The target was a DUF3426 domain-containing protein from Streptomyces, with this sequence: MSRTRKGPGRRARAAGVVTAAVLALTAGCAEEDVPPDAASAAEEVKEELREIRDGIVATGDVDVRGTEIDDEGRAVAELAVANSGDETDSYAIQVNFHDGNGDLADVVLVTVSSVAPGDTVRATARSHLDLPERTTAEAVMAVRH

The starting binder was an antibody Fv made of a VH and a VL chain: VH: QVQLQESGPGLVKPSETLSLTCTVSGFIVGDHEWHWVRQAPGKGLEWLGVIGVSGSTYYNTPFTSRLTISVDTSKNQFSLKLSSVTAADTAVYYCARDRLGALAHWGQGTLVTVSS VL: EIVLTQSPDFQSVTPKEKVTITCRASQSVEDYLHWYQQKPDQSPKLLIKHASQLASGIPSRFSGSGSGTDFTLTINSLEAEDAATYYCQQSYLLLSTFGQGTKLEIK

The site lay mainly on target strands, spanning Asp63 to Asp70, Val76 to Ala80 and Asp119 to Thr124, where acidic side chains mingled with Arg65 and Arg122. At the start, VH Glu33 paired with Arg65, VH Asp98 with Arg122, and VH Arg97 and VH Arg99 with Glu68, while CDR-L3 made backbone hydrogen bonds to Thr120 and Arg122.

Binder residues are marked VH or VL, unmarked ones belong to the target, and numbering runs sequentially along each chain. None of these binders was made or assayed; structures and outcomes alike were computed. Each round modified the best design so far, called the parent.

Round 1 made VL Leu94→Asp in CDR-L3, and the variant was predicted to bind far less tightly than the parent. The leucine had rested against Arg65, Ala80, Thr120 and Arg122, with its backbone bonded to that of Thr120. With aspartate, no reliable bound arrangement emerged. This parent may have depended on that nonpolar packing, which a short, charged side chain would supply poorly. The leucine stayed.

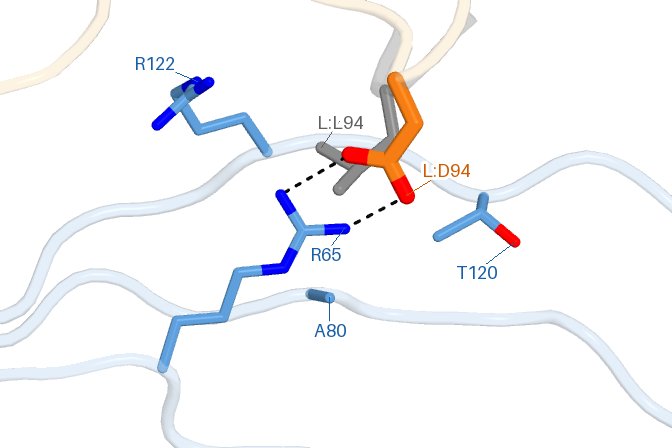
VL Leu94→Asp is shown with the old side chain gray, the new one orange, and target Arg65, Ala80, Thr120 and Arg122 blue. Each close-up shows one of several predicted models, with close polar atoms joined by dashes; only those that persist from model to model count as bonds in the text.

In round 2, VL Tyr32→Trp in CDR-L1 likely favored complex formation, according to the prediction. Tyrosine had lain against Arg122, whereas tryptophan also covered Ala123 and Thr124, so a side chain with longer reach may have suited this strand. Elsewhere, the backbone of VH Leu100 gained a hydrogen bond to Glu78, while CDR-H2 gave up contacts with Asp63 and Arg65. This variant became the parent.

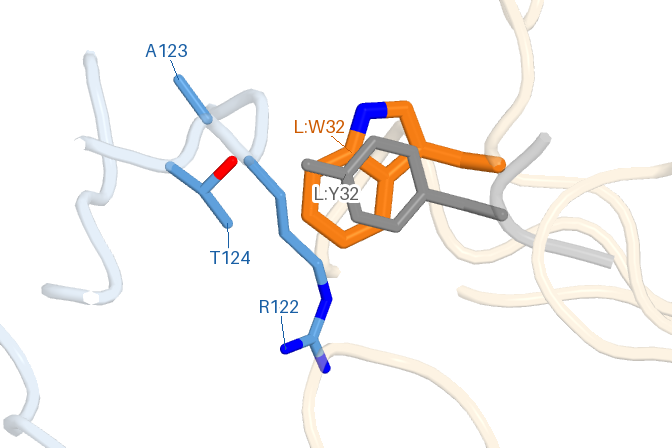
VL Tyr32→Trp is shown beside target Arg122, Ala123 and Thr124.

With VL Leu93→Lys made in CDR-L3 in round 3, predicted binding went down. Lysine replaced packing against Asp119 with a salt bridge to it, but VH Leu100 lost its packing and backbone hydrogen bond to Glu78. Charged groups give up favorable contacts with water when they pair, and here the bridge may not have covered the losses. The change was set aside.

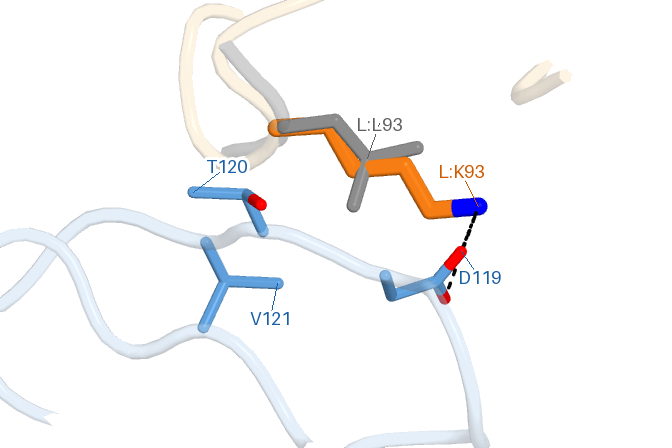
VL Leu93→Lys is shown with target Asp119, Thr120 and Val121.

When round 4 introduced VL Leu93→Phe and VL Leu94→Gln, modelled binding was weakened. Phenylalanine leaned on Val121 instead of Asp119. Glutamine preserved the Thr120 contacts and hydrogen-bonded to Arg65, but no longer packed against Arg65 or Arg122. That exchange may have been costly, although neither change could be blamed separately. Both were dropped.

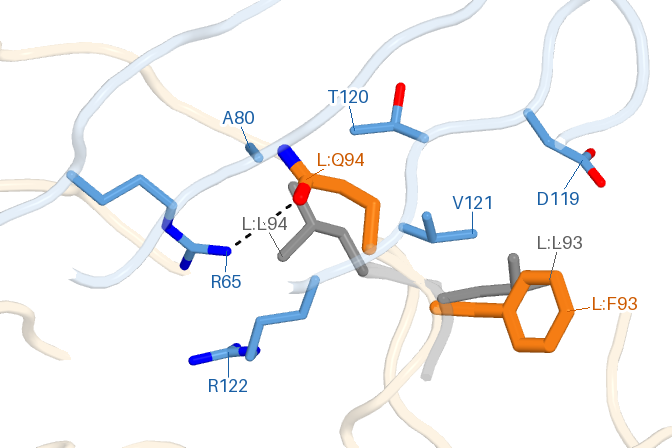
VL Leu93→Phe and VL Leu94→Gln appear with target Arg65, Ala80 and Asp119 through Arg122.

The VL Trp32→Arg substitution of round 5 was about neutral for predicted affinity. Arginine traded the ring's packing along Arg122 to Thr124 for a hydrogen bond to the Arg122 backbone, and VL Lys49 gained a salt bridge to Asp71. A long polar side chain could apparently serve here through different contacts. With no clear gain, the parent kept tryptophan.

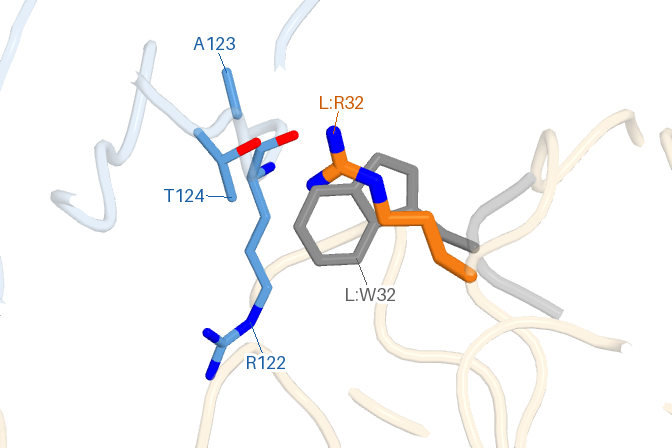
VL Trp32→Arg is shown beside target Arg122, Ala123 and Thr124.

When VH His32→Ile and VL Ser91→Asp entered the parent in round 6, computed binding declined sharply. The CDR-H1 isoleucine packed against Glu68, which histidine had only grazed, and the CDR-L3 aspartate replaced a backbone hydrogen bond to Arg122 with packing and a salt bridge. VH Leu100 lost its hold on Glu78, but the contacts did not readily explain so large a fall. The pair was discarded.

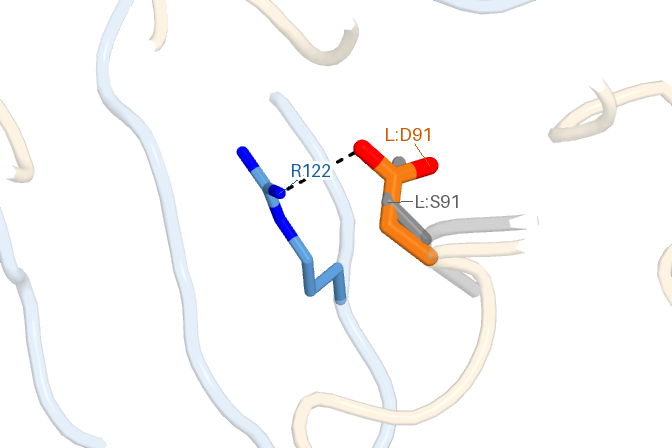
VL Ser91→Asp is shown with target Arg122.

Round 7 made VH Arg99→Tyr in CDR-H3, and the variant was expected to bind more tightly than the parent. Arginine had formed salt bridges with Glu68 and Asp71. Tyrosine instead lay against Glu68 and preserved the hydrogen bond to the Ile69 backbone. Meanwhile, VH Val53 settled onto Arg65 and Gly66, adding a bond between its backbone and that of Arg65. A closer fit plausibly outweighed the lost charge pairs, especially as VH Arg97 still paired with Glu68. The change was carried forward.

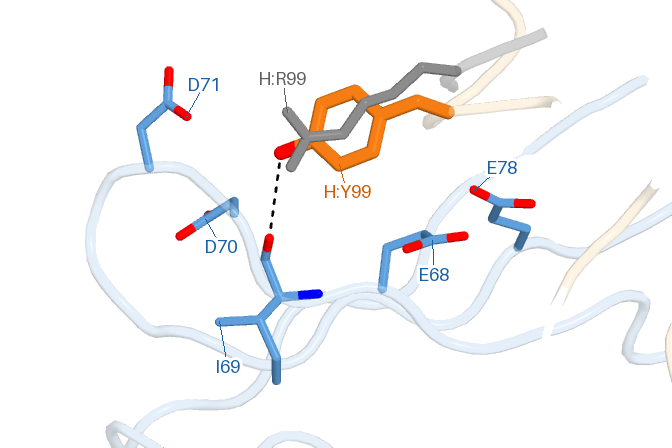
VH Arg99→Tyr appears with target Glu68 through Asp71 and Glu78.

In round 8, VH Tyr99→Val with VL Leu94→Glu was predicted to strongly disfavor complex formation. The variant could not be placed on the target with confidence. Valine lacked tyrosine's reach and hydroxyl, and glutamate put a charge where leucine had packed against Arg65, Thr120 and Arg122. Either could have contributed, and neither was kept.

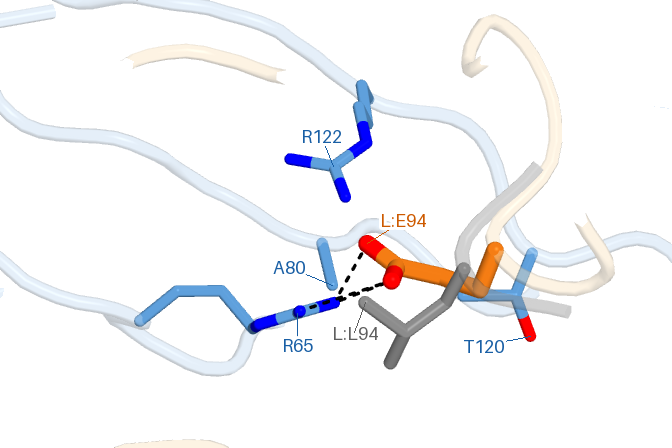
VL Leu94→Glu is shown among target Arg65, Ala80, Thr120 and Arg122.

With VH Gly101→Ser and VL Leu93→Lys made in round 9, predicted binding went up. The CDR-H3 glycine had only brushed Glu78 and Arg122, whereas serine pressed against Arg122. The lysine again bridged to Asp119. VH Ile28 gained contact with Arg134 in a target loop, while VL Ser91 lost its bond to Arg122 and VH Leu100 its packing on Glu78. Lysine alone had hurt an earlier parent, but serine was never tried alone, so the gain belonged to the pair in this setting. Both passed into the new parent.

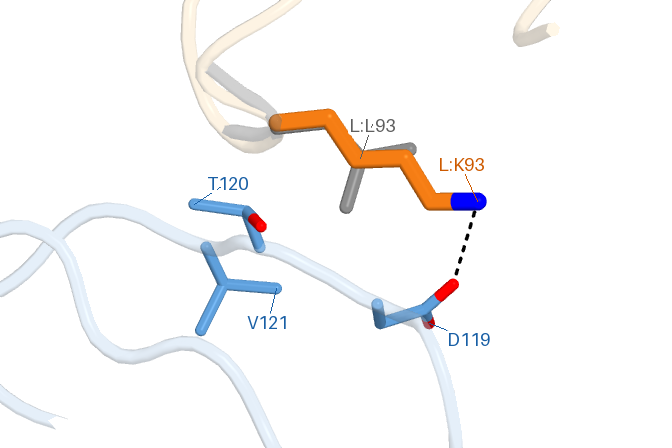
VL Leu93→Lys is shown with target Asp119, Thr120 and Val121.

When round 10 introduced VL Leu94→Asp into this parent, modelled binding was left essentially unchanged. Aspartate still touched Thr120 but lost the backbone bond to it and the packing against Arg122. New hydrogen bonds joined VH Tyr58 to Asp63 and VH Tyr99 to Asp71. The same change had been very damaging in round 1, suggesting that the interface had since become less reliant on this leucine. The parent was retained.

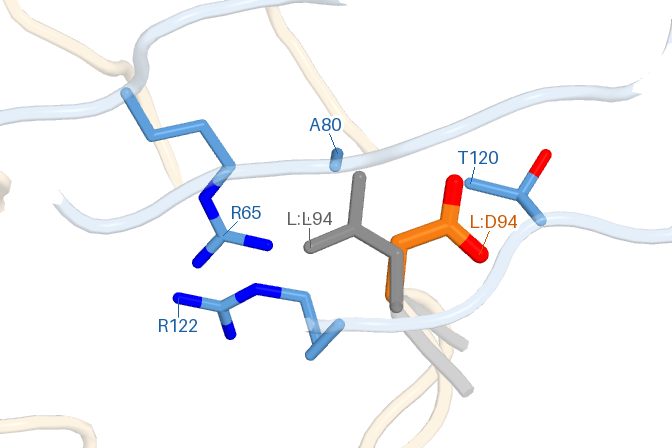
VL Leu94→Asp is shown among target Arg65, Ala80, Thr120 and Arg122.

The VH Ile51→Asp and VH Leu100→Asn substitutions of round 11 greatly reduced predicted affinity. The CDR-H2 position scarcely reached Arg65 with either side chain. In CDR-H3, leucine had packed against Val76 and bonded through its backbone to Glu78, while asparagine found no lasting partner. The binder shifted, and VH Tyr99 lost its bond to Ile69. Losing a hydrophobic anchor or disturbing CDR-H2 with a charge could each have mattered. Both changes were rejected.

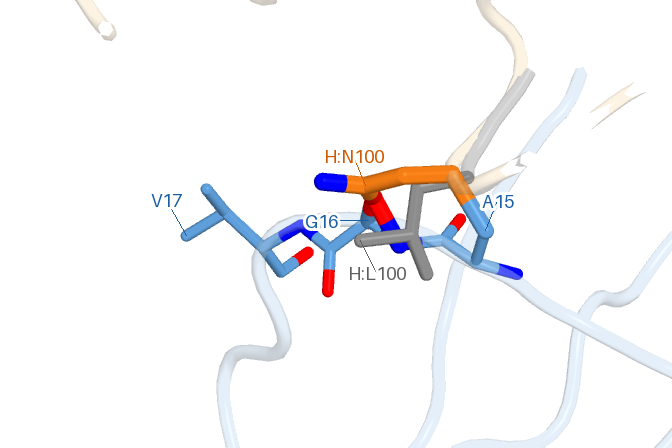
VH Leu100→Asn appears with target Ala15, Gly16 and Val17, with the old binder laid onto the new pose.

When VL Gln53→Thr was introduced into CDR-L2 in round 12, computed binding declined. Neither side chain consistently touched the target, yet the backbone bond from VH Leu100 to Glu78 disappeared. The effect was presumably indirect, since local contacts did not explain it. Glutamine stayed.

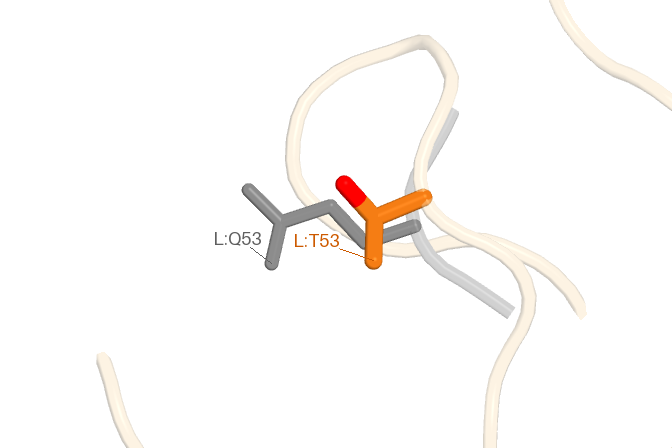
VL Gln53→Thr is shown with no target residue near enough to draw.

Round 13 combined VH His35→Arg with VL Leu94→Tyr, and the variant was predicted to bind far less tightly than the parent. No trustworthy complex emerged. The CDR-H1 histidine had sat at the fringe of Arg122, so arginine there may have brought like charges together, while tyrosine may have crowded the leucine's place by Thr120 and Arg122. The effects could not be separated, and the parent stood.

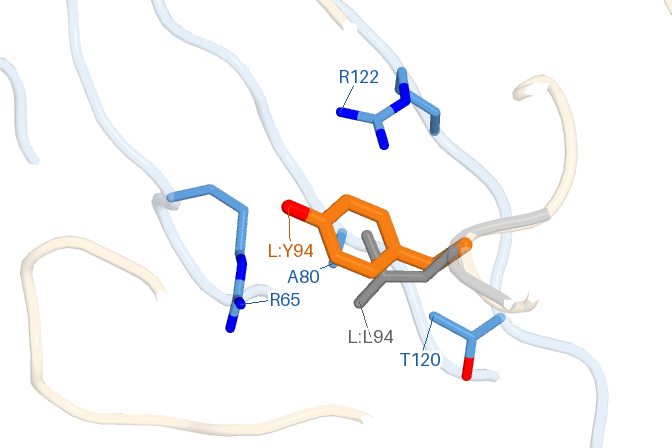
VL Leu94→Tyr is shown among target Arg65, Ala80, Thr120 and Arg122.

In round 14, VH Tyr58→Asp in CDR-H2 likely left complex formation about the same, as modelled. The ring had lain against Arg65 and Thr120, whereas aspartate made no persistent contact, even with the arginine nearby. VH Asp31 gained packing against Arg134. The ring thus seemed dispensable, but removing it offered no advantage, and it stayed.

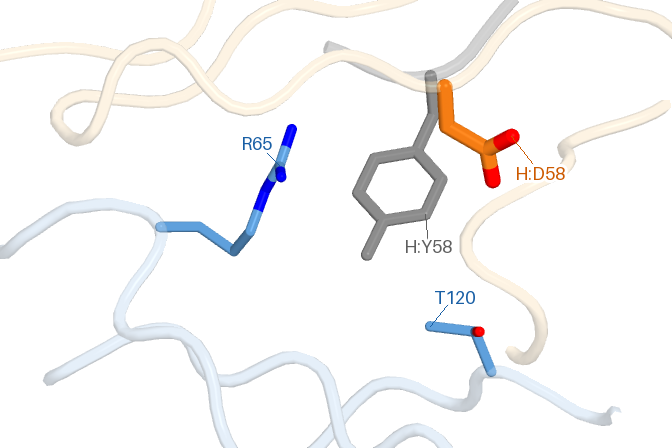
VH Tyr58→Asp is shown beside target Arg65 and Thr120.

With VH Val53→Trp and VH Leu100→Lys made in round 15, predicted binding went down steeply. Valine had fitted closely against Arg65 and Gly66, and leucine against Val76, but the variant had no dependable placement. Tryptophan may have been too bulky so near the strand, or lysine too polar for the valine surface. Neither change was adopted.

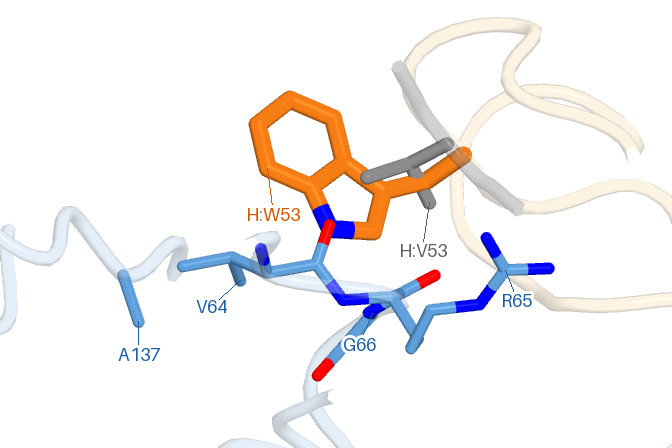
VH Val53→Trp appears with target Val64, Arg65, Gly66 and Ala137, with the variant laid onto the parent's pose.

When round 16 introduced VH Asp31→Gly and VH Ser54→Asp, computed binding was left essentially unchanged. In CDR-H1, glycine exchanged a salt bridge to Arg134 for a bond between its backbone and that of Thr67. In CDR-H2, aspartate lost serine's hydrogen bond to Asp63, as might be expected between acids. VH Tyr99 gained a bond to Asp71, so gains and losses may have balanced. The parent remained.

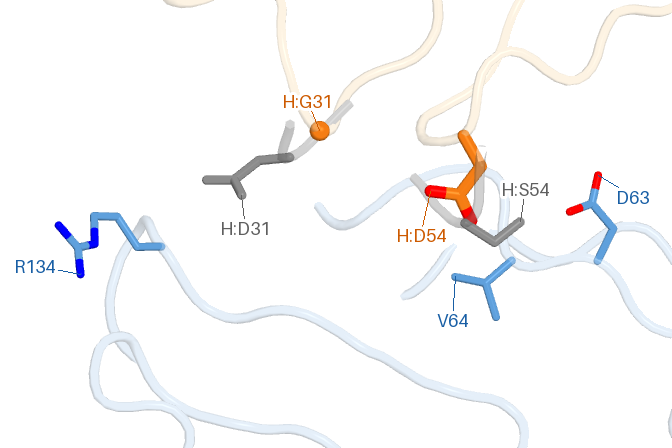
VH Asp31→Gly and VH Ser54→Asp appear with target Asp63, Val64 and Arg134.

The VH Asp31→Tyr substitution of round 17 was roughly neutral for predicted affinity. Tyrosine gave up the salt bridge to Arg134 and rested against Thr136 instead, suggesting that this charge pair was replaceable. The change was not kept.

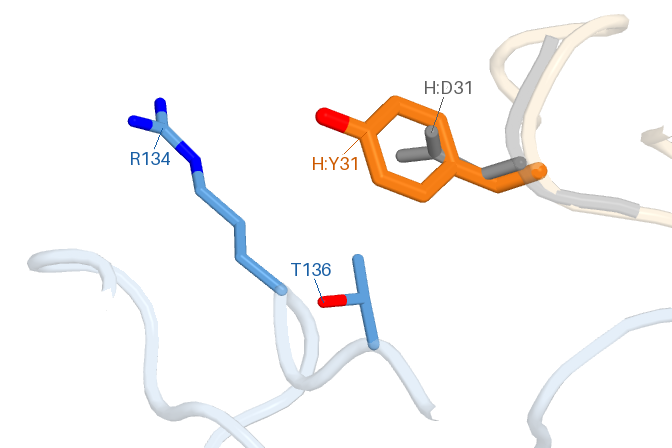
VH Asp31→Tyr is shown beside target Arg134 and Thr136.

The best design overall came from round 9 and carried VH Arg99→Tyr, VH Gly101→Ser, VL Tyr32→Trp and VL Leu93→Lys. It was predicted to bind far better than the start, with a confidently modelled interface. Its sequence was: VH: QVQLQESGPGLVKPSETLSLTCTVSGFIVGDHEWHWVRQAPGKGLEWLGVIGVSGSTYYNTPFTSRLTISVDTSKNQFSLKLSSVTAADTAVYYCARDYLSALAHWGQGTLVTVSS VL: EIVLTQSPDFQSVTPKEKVTITCRASQSVEDWLHWYQQKPDQSPKLLIKHASQLASGIPSRFSGSGSGTDFTLTINSLEAEDAATYYCQQSYKLLSTFGQGTKLEIK

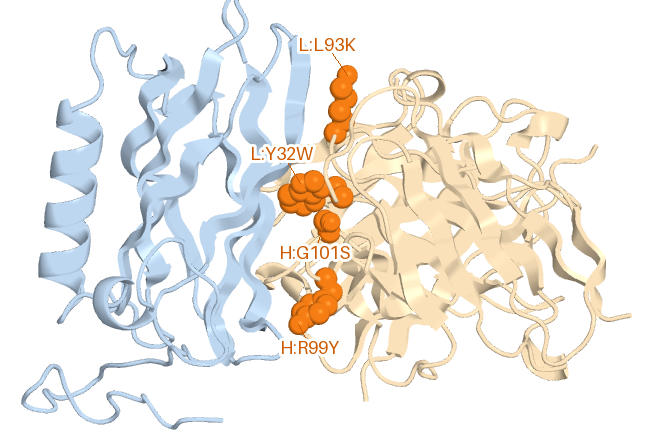
The whole final complex is shown with the target pale blue, the binder pale orange, and side chains that differ from the start as orange spheres.

Taken together, the predictions favored close packing and backbone hydrogen bonds along the target's strands. In CDR-H3, that meant tyrosine at VH 99 against Glu68 and Ile69, and hydrophobic VH Leu100 on Val76. VH Ser101 against Arg122 was favored jointly with VL Lys93 at Asp119. VL 32 suited a long side chain, with tryptophan and arginine about equal. Compact VH Val53 fitted against Arg65 and Gly66, while VL Tyr92 and VL Leu94 bonded to the backbone of Arg122 and Thr120. Leucine was the safest choice at VL 94, although the best design tolerated aspartate. Salt bridges from VH Glu33, VH Arg97 and VH Asp98 to Arg65, Glu68 and Arg122 completed the interface, though no round changed those residues. VH 31 and VH 58 were more forgiving.

The predictions argued against combinations that put polar residues at VH 100, bulk at VH 53 or arginine at VH 35, with the caution that each was tried only alongside another change. They also gave no support to adding a charge merely because an opposite one lay nearby, since new salt bridges appeared in losing designs too.